Reading a minibinder interface one change at a time

A lone arginine stands out among the lysines of this binding site, on a Francisellaceae methylated-DNA--protein-cysteine methyltransferase, a type of DNA repair enzyme. The binder is an 84-residue minibinder with two helices. Every structure and every change in binding here comes from computation rather than measurement.

Target sequence: MLKETHQIYLAAINKGNYNTVFYTEEINTPIGNLIAIADDNYLYACFFISDSNIYAIEKLLKIYNAKISFKTNDITNQTRNQLDEYFNKELKTFSIPLQLTGTDFQKQVWHELIKIPYGETISYLEEATNIGKPSAFRAVANANGKNVLPIIIPCHRVINSNGKLGGYTGGLDKKEFLLNLECSNLIHKN

Starting binder: MLPPFNDPDQIYYAILQLRDELEDEIDVRFDAVQAAAEALSPDDDPDGRAIRALIDRLREEAKAGVRAVFAPLLEKHDRRVANQ

This is the structural model for those sequences.
């Protein structure tokens, strides 16, 4: 749950002078609560709620000169519905319109993530190779870690070449849960 | 979609973009340097580990330097927006 003090802080940003409104929805999932952030046309972020994540929201508001609203819209409702279907194993491909915010390199990495099929994984080496920078393991991992649309952009589907999980911004327990959900067996079948 | 490019908020985005692009490039370049260091010392000897640790430290120092250059610009922009 986003704290009331954070809501007051965020609501003050661009209160009297803004270009657009960002709508929000808190979405309960088996692995934690997400906050979806969207305008009328696009989902901009949907990430796990934490005390530190208010700075990511503040950044988006400043970039787009947006006023935050703690009301849902069609895009946030669609996001909740598809996440509900995903966690019930009823949805394998998200169709929510996304607006990516980041560097050209980060967007290149995130576009490669979107191509990884449900229930499959690639290595960081494969990811780096696919973007034409085969030595860029840390750079790719850092870009994965800056993904503000986890699950929807499937950074959890990238693992080390040796089969170990690597990192995950929300914690390795969430990454393992998502991989197990997508496959009938763990990557390391026992 | 992005806002039109015509006032201080667009300047904020441009400053952030440049900072983040420089950090991305540092990571890409230092990954290449790290790969070269591994090729020169593949046996994981103490000197090889020390060199790779030094490369990692220099990477983080370079990124911290980029952030330090851009921080005053972002703070100045934040104060100007708050006064509007």

That arginine is the target's Arg138. The binder's first helix runs from the target's Ile63 and Lys59, past Thr103 and Phe105, to Arg138, while the second adds salt bridges to Arg138 and Lys62. Each candidate carries substitutions in the binder and is compared with the current lead, initially the starting design.

Is there any binding penalty from Tyr12Ile, Asp20Glu and Asp78Ser? Prediction: yes, a penalty. The binder shifts, and although first-helix Glu20 keeps the salt bridge to the target's Lys59 and also reaches Lys146, Gln106 and Thr103, other contacts go. Position 12 leaves the target's Lys62 and Ile63, and second-helix position 78 loses its salt bridge to Lys62. These losses may outweigh the gains.

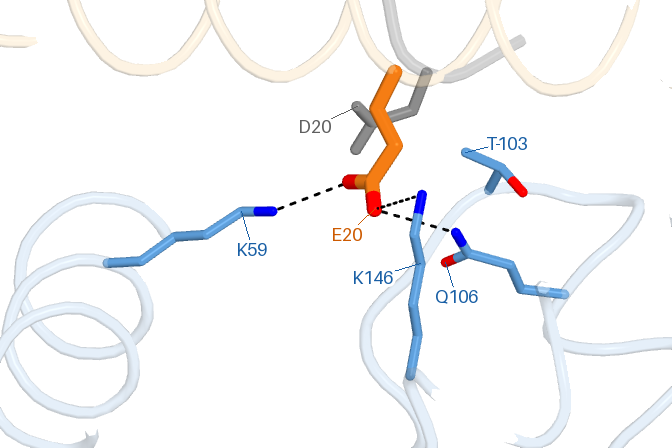
Asp20Glu with the target's Lys59, Thr103, Gln106 and Lys146; in close-ups the old side chain is gray, the new one orange and target residues blue. Throughout, dashed lines are the polar contacts of just the one model drawn; the text counts only contacts that most of the models share.

Do Arg59Gln, Lys63Asn and Val81Ala, all in the second helix, make a stronger binder or a weaker one? Prediction: neither; it binds about equally well. Gln59 removes a positive charge beside the target's Arg138 but gives up most of the packing there, so the effects may cancel. The other two positions lose only glancing contacts, and the binder shifts. The starting design remains the current lead.

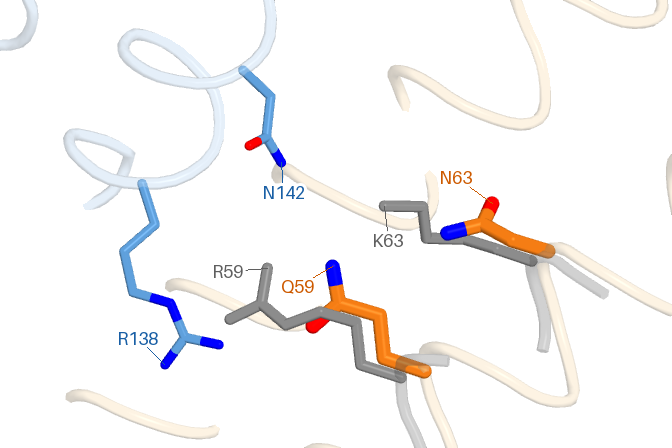
Arg59Gln and Lys63Asn with the target's Arg138 and Asn142.

Is the candidate with Leu2Met, Tyr12Gln and Val28Glu worse at binding? Prediction: yes, far worse. No reliable bound arrangement emerges, so only the old contacts offer clues. Leu2, in the opening loop, rests on the target's Tyr64, Tyr12 on Lys62 and Ile63, and first-helix Val28 on Phe105 and Lys133. A charge against the phenylalanine ring could be costly, though any of the three may contribute.

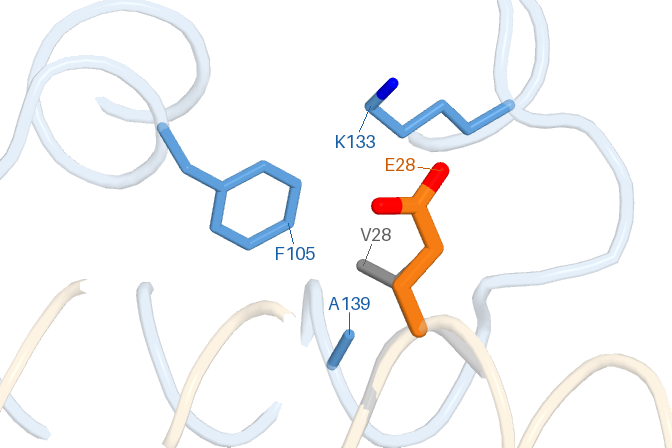
Val28Glu, overlaid on the earlier design's pose, with the target's Phe105, Lys133 and Ala139.

How do Glu21Trp and Arg59Lys alter recognition of the target? Prediction: recognition worsens sharply. The model cannot place this binder with confidence. In the current lead, first-helix Glu21 lies against the target's Thr103, where tryptophan may be too bulky. Lysine at binder position 59 keeps the positive charge that sits beside the target's Arg138. The two effects cannot be separated.

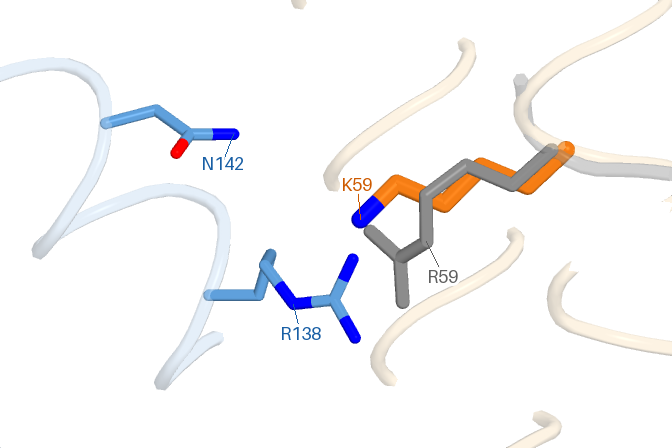
Arg59Lys, overlaid on the earlier design's pose, with the target's Arg138 and Asn142.

Do Asp20Glu, Asp27Tyr and Val28Leu, along the first helix, carry a binding penalty? Prediction: no, they bring a bonus. Glu20 trades the target's Lys59 for a salt bridge to Lys146 and a hydrogen bond to Gln106. Tyr27 keeps the aspartate's hydrogen bond to the target's Asn142 and spreads its packing from Ala139 to Arg138 and Asn142. Leu28 stays on the target's Phe105 and exchanges Lys133 for Ala139. The binder's Glu23 also pairs with Lys146, although its Arg67 now sits near that same positive charge.

Longer reach and broader packing probably help, but no single substitution can take the credit, and Asp20Glu has already appeared in a weaker candidate. All three enter the current lead.

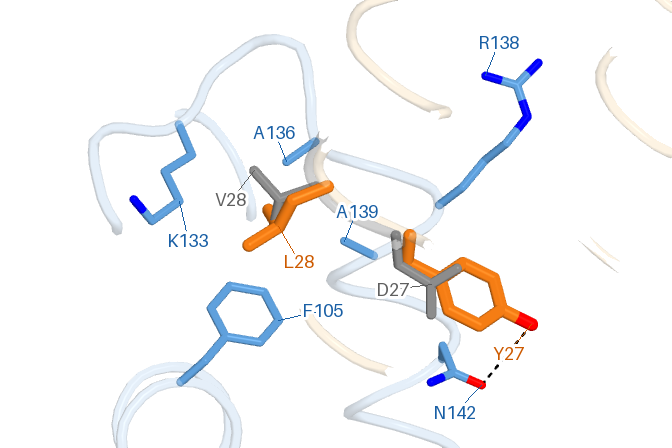
Asp27Tyr and Val28Leu with the target's Phe105, Lys133, Ala136, Arg138, Ala139 and Asn142.

Which better describes the candidate with Tyr27His and Arg67Leu, stronger or weaker? Prediction: a much weaker binder. Its position on the target is uncertain. Second-helix Leu67 would remove a repulsion with the target's Lys146, but histidine's smaller ring may not cover Arg138, Ala139 and Asn142 as tyrosine does.

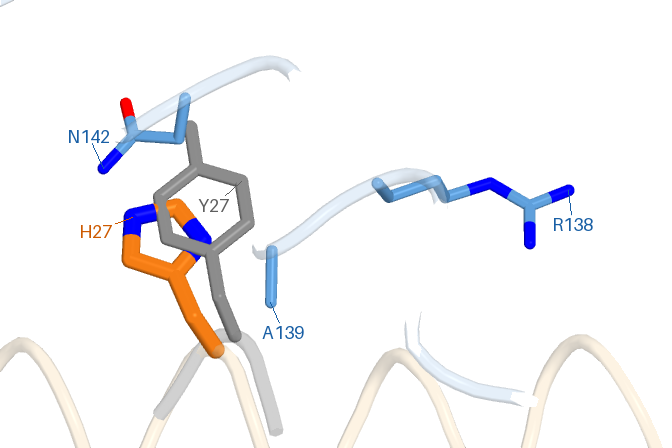
Tyr27His, overlaid on the earlier design's pose, with the target's Arg138, Ala139 and Asn142.

Do Asp9Gln and Leu16Val, early in the first helix, leave the binder worse at binding? Prediction: no, it is better. Asp9 by now only grazes the target's Asn65, whereas the longer, neutral glutamine settles against it. Val16 keeps leucine's contact with the target's Lys59 but loses Ile63. Glutamine's reach is a plausible reason, though it is not tested alone. Both join the current lead.

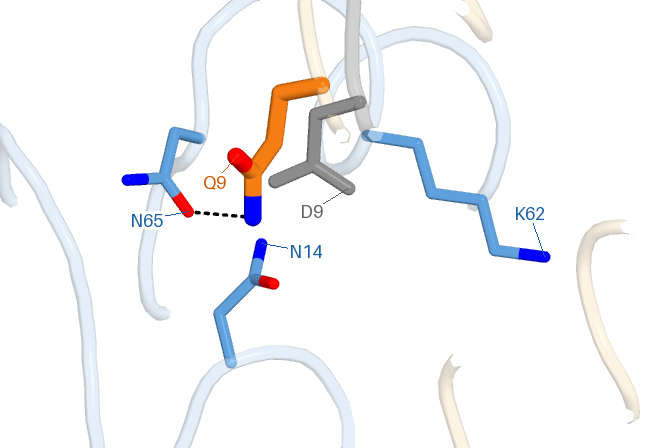
Asp9Gln with the target's Asn14, Lys62 and Asn65.

What happens to recognition with Gln17Ser, Glu20Asp and Asp24Ile? Prediction: it deteriorates greatly. No trustworthy complex is found. All three first-helix residues make hydrogen bonds to the target in the current lead: Gln17 to the Gly102 backbone, Glu20 to Gln106, and Asp24 to Thr103. Serine and aspartate are shorter than what they replace, and isoleucine's side chain cannot hydrogen bond, so this polar network probably unravels.

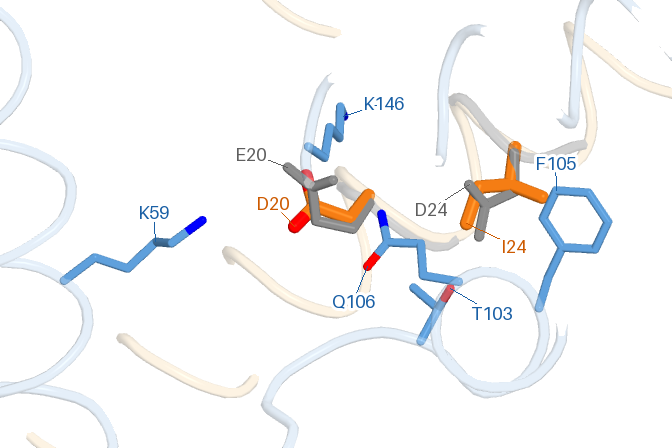
Glu20Asp and Asp24Ile, overlaid on the earlier design's pose, with the target's Lys59, Thr103, Phe105, Gln106 and Lys146.

Is there a binding cost to Tyr12Thr and Arg19Gln in the first helix? Prediction: yes, there is. Gln19 removes a positive charge near the target's Lys59, and the binder's Glu20 regains its salt bridge there. However, Thr12 touches only the target's Lys62, where tyrosine also covers Ile63. Lost hydrophobic packing is the likelier cause.

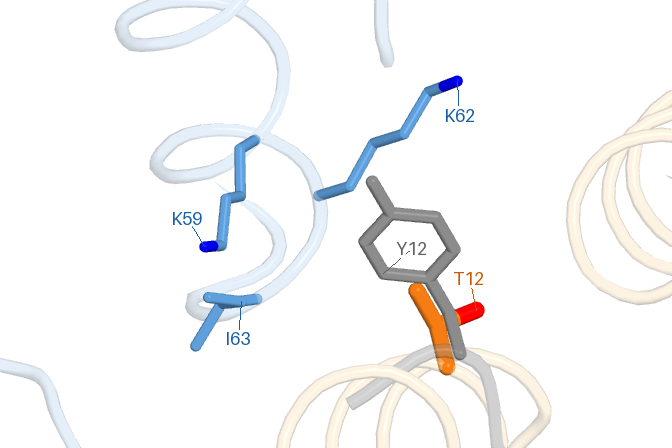
Tyr12Thr with the target's Lys59, Lys62 and Ile63.

Do Pro3Tyr and Tyr27Leu strengthen binding or weaken it? Prediction: they weaken it severely. The binder has no dependable placement. Pro3, in the opening loop, merely brushes the target's Ile63, while Tyr27 lies across Arg138, Ala139 and Asn142. Leucine lacks that flat ring, which may matter, though replacing proline could also disturb the loop.

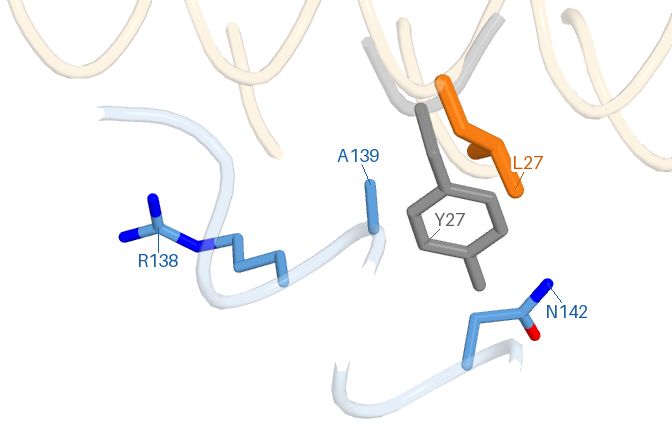
Tyr27Leu, overlaid on the earlier design's pose, with the target's Arg138, Ala139 and Asn142.

Is the Leu18Thr candidate a worse binder than the current lead? Prediction: no, it is better. Neither residue at this first-helix position makes lasting contact with the target. Elsewhere, the binder's Gln9 gains a hydrogen bond to the target's Ile63 backbone, and Glu20 a salt bridge to Lys59. The effect seems indirect, and the contacts do not show how it arises. Thr18 enters the current lead.

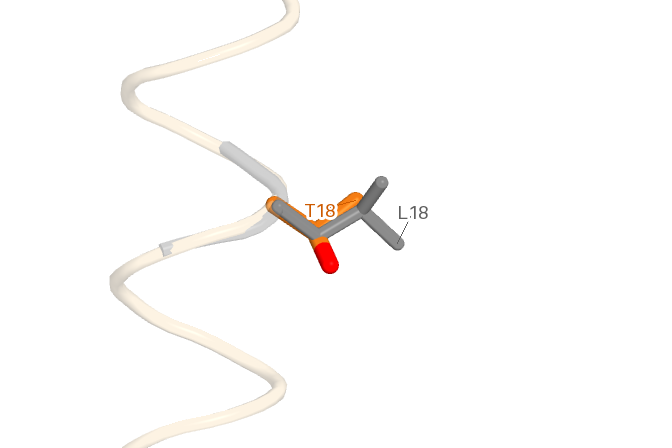
Leu18Thr, with no target residue close enough to draw.

How do Glu21Asn and Asp31Gln change recognition? Prediction: it becomes far poorer. No convincing bound structure results. Further along the first helix from Glu21, which touches the target's Thr103, Asp31 packs against Ala136 and Arg138 and hydrogen bonds to the backbone of Arg138 and Ala139. A short carboxylate suits backbone NH groups, and the longer, neutral glutamine may fit them badly. Shortening position 21 may also hurt.

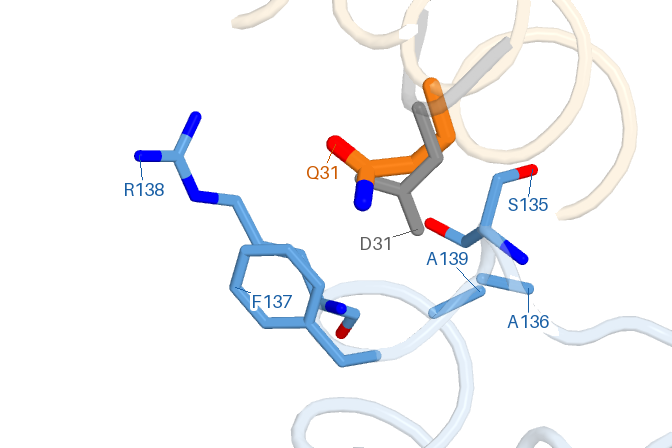
Asp31Gln, overlaid on the earlier design's pose, with the target's Ser135, Ala136, Phe137, Arg138 and Ala139.

Does binding pay a price for Glu20Trp and Leu28Phe? Prediction: yes, a heavy one. Trp20 packs against the target's Lys59, Ile63 and Thr101 through Thr103, but forfeits both lysine salt bridges and the Gln106 hydrogen bond. Phe28 adds the target's Lys133 and Ala136 to leucine's contacts, while the binder's Asp56 loses its salt bridge to Arg138. Extra packing apparently cannot replace the charge pairing.

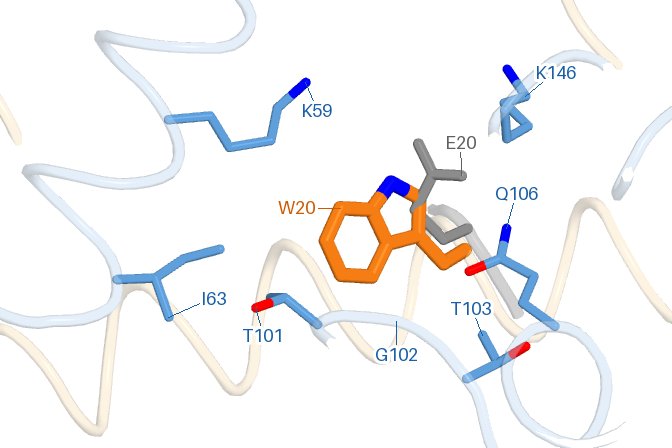
Glu20Trp with the target's Lys59, Ile63, Thr101, Gly102, Thr103, Gln106 and Lys146.

Is the binder stronger or weaker with Glu20Asn and Glu21Leu? Prediction: far weaker. Leu21 still rests on the target's Thr103, but the short, uncharged Asn20 loses Lys59, Lys146 and Gln106 and scarcely reaches Thr103. The contacts point to position 20, although removing two negative charges near a lysine-rich site may matter too.

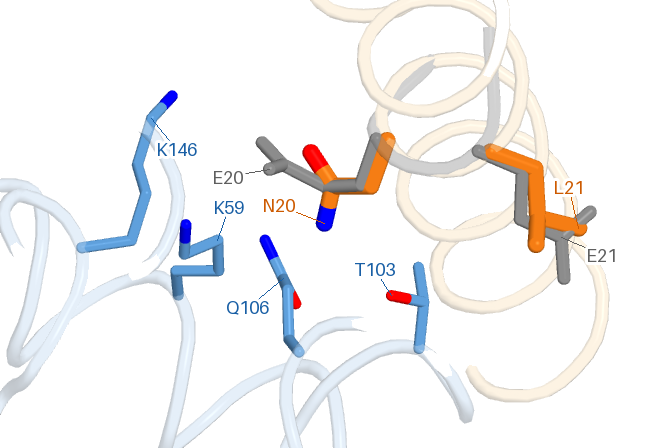
Glu20Asn and Glu21Leu with the target's Lys59, Thr103, Gln106 and Lys146.

Does Leu28Asn make binding worse? Prediction: yes, it does. Asparagine keeps contact with the target's Phe105 but loses Ala139, and a new contact between the binder's Asp31 and the target's Ser135 does not compensate. This lone substitution suggests that the patch prefers a hydrophobic partner spanning both Phe105 and Ala139.

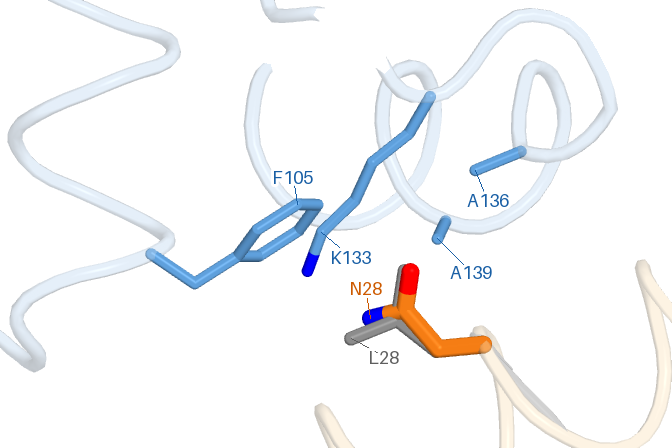
Leu28Asn with the target's Phe105, Lys133, Ala136 and Ala139.

The best design overall is the Leu18Thr candidate, which also carries Asp9Gln, Leu16Val, Asp20Glu, Asp27Tyr and Val28Leu. It is predicted to bind far better than the starting design, with a confidently modelled interface.

Final binder: MLPPFNDPQQIYYAIVQTREELEDEIYLRFDAVQAAAEALSPDDDPDGRAIRALIDRLREEAKAGVRAVFAPLLEKHDRRVANQ

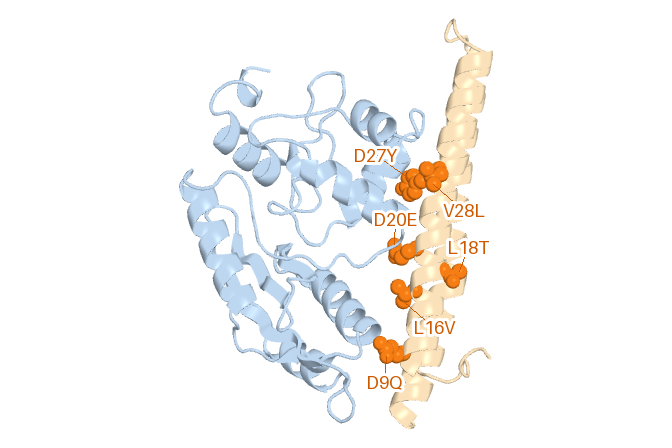
The final complex, with the target pale blue, the binder pale orange and side chains that differ from the start as orange spheres.

For this target, the predictions favor a first helix that combines charge pairing with well-placed packing. Binder position 20 is best served by glutamate, which reaches the target's Lys59, Lys146 and Gln106. The binder's Gln17, Glu21 and Asp24 hold the target's Gly102 and Thr103 loop, Asp31 grips the backbone at Arg138 and Ala139, and Gln9 meets Ile63 and Asn65. The acidic Glu23, Asp56 and Asp78 pair with the target's Lys146, Arg138 and Lys62, respectively.

For packing, the predictions favor tyrosine at binder position 12 over the target's Lys62 and Ile63, tyrosine at 27 over Arg138, Ala139 and Asn142, and leucine at 28 over Phe105 and Ala139. Valine at 16 accompanies one gain, and threonine at 18 helps without steady contact. The predictions argue against shrinking either of those tyrosines, shortening or neutralising Glu20, disturbing the polar residues at 17, 21, 24 and 31, or placing a polar side chain at 28. Most of these lessons come from grouped substitutions, so the evidence for a single position is firmest at 18 and 28.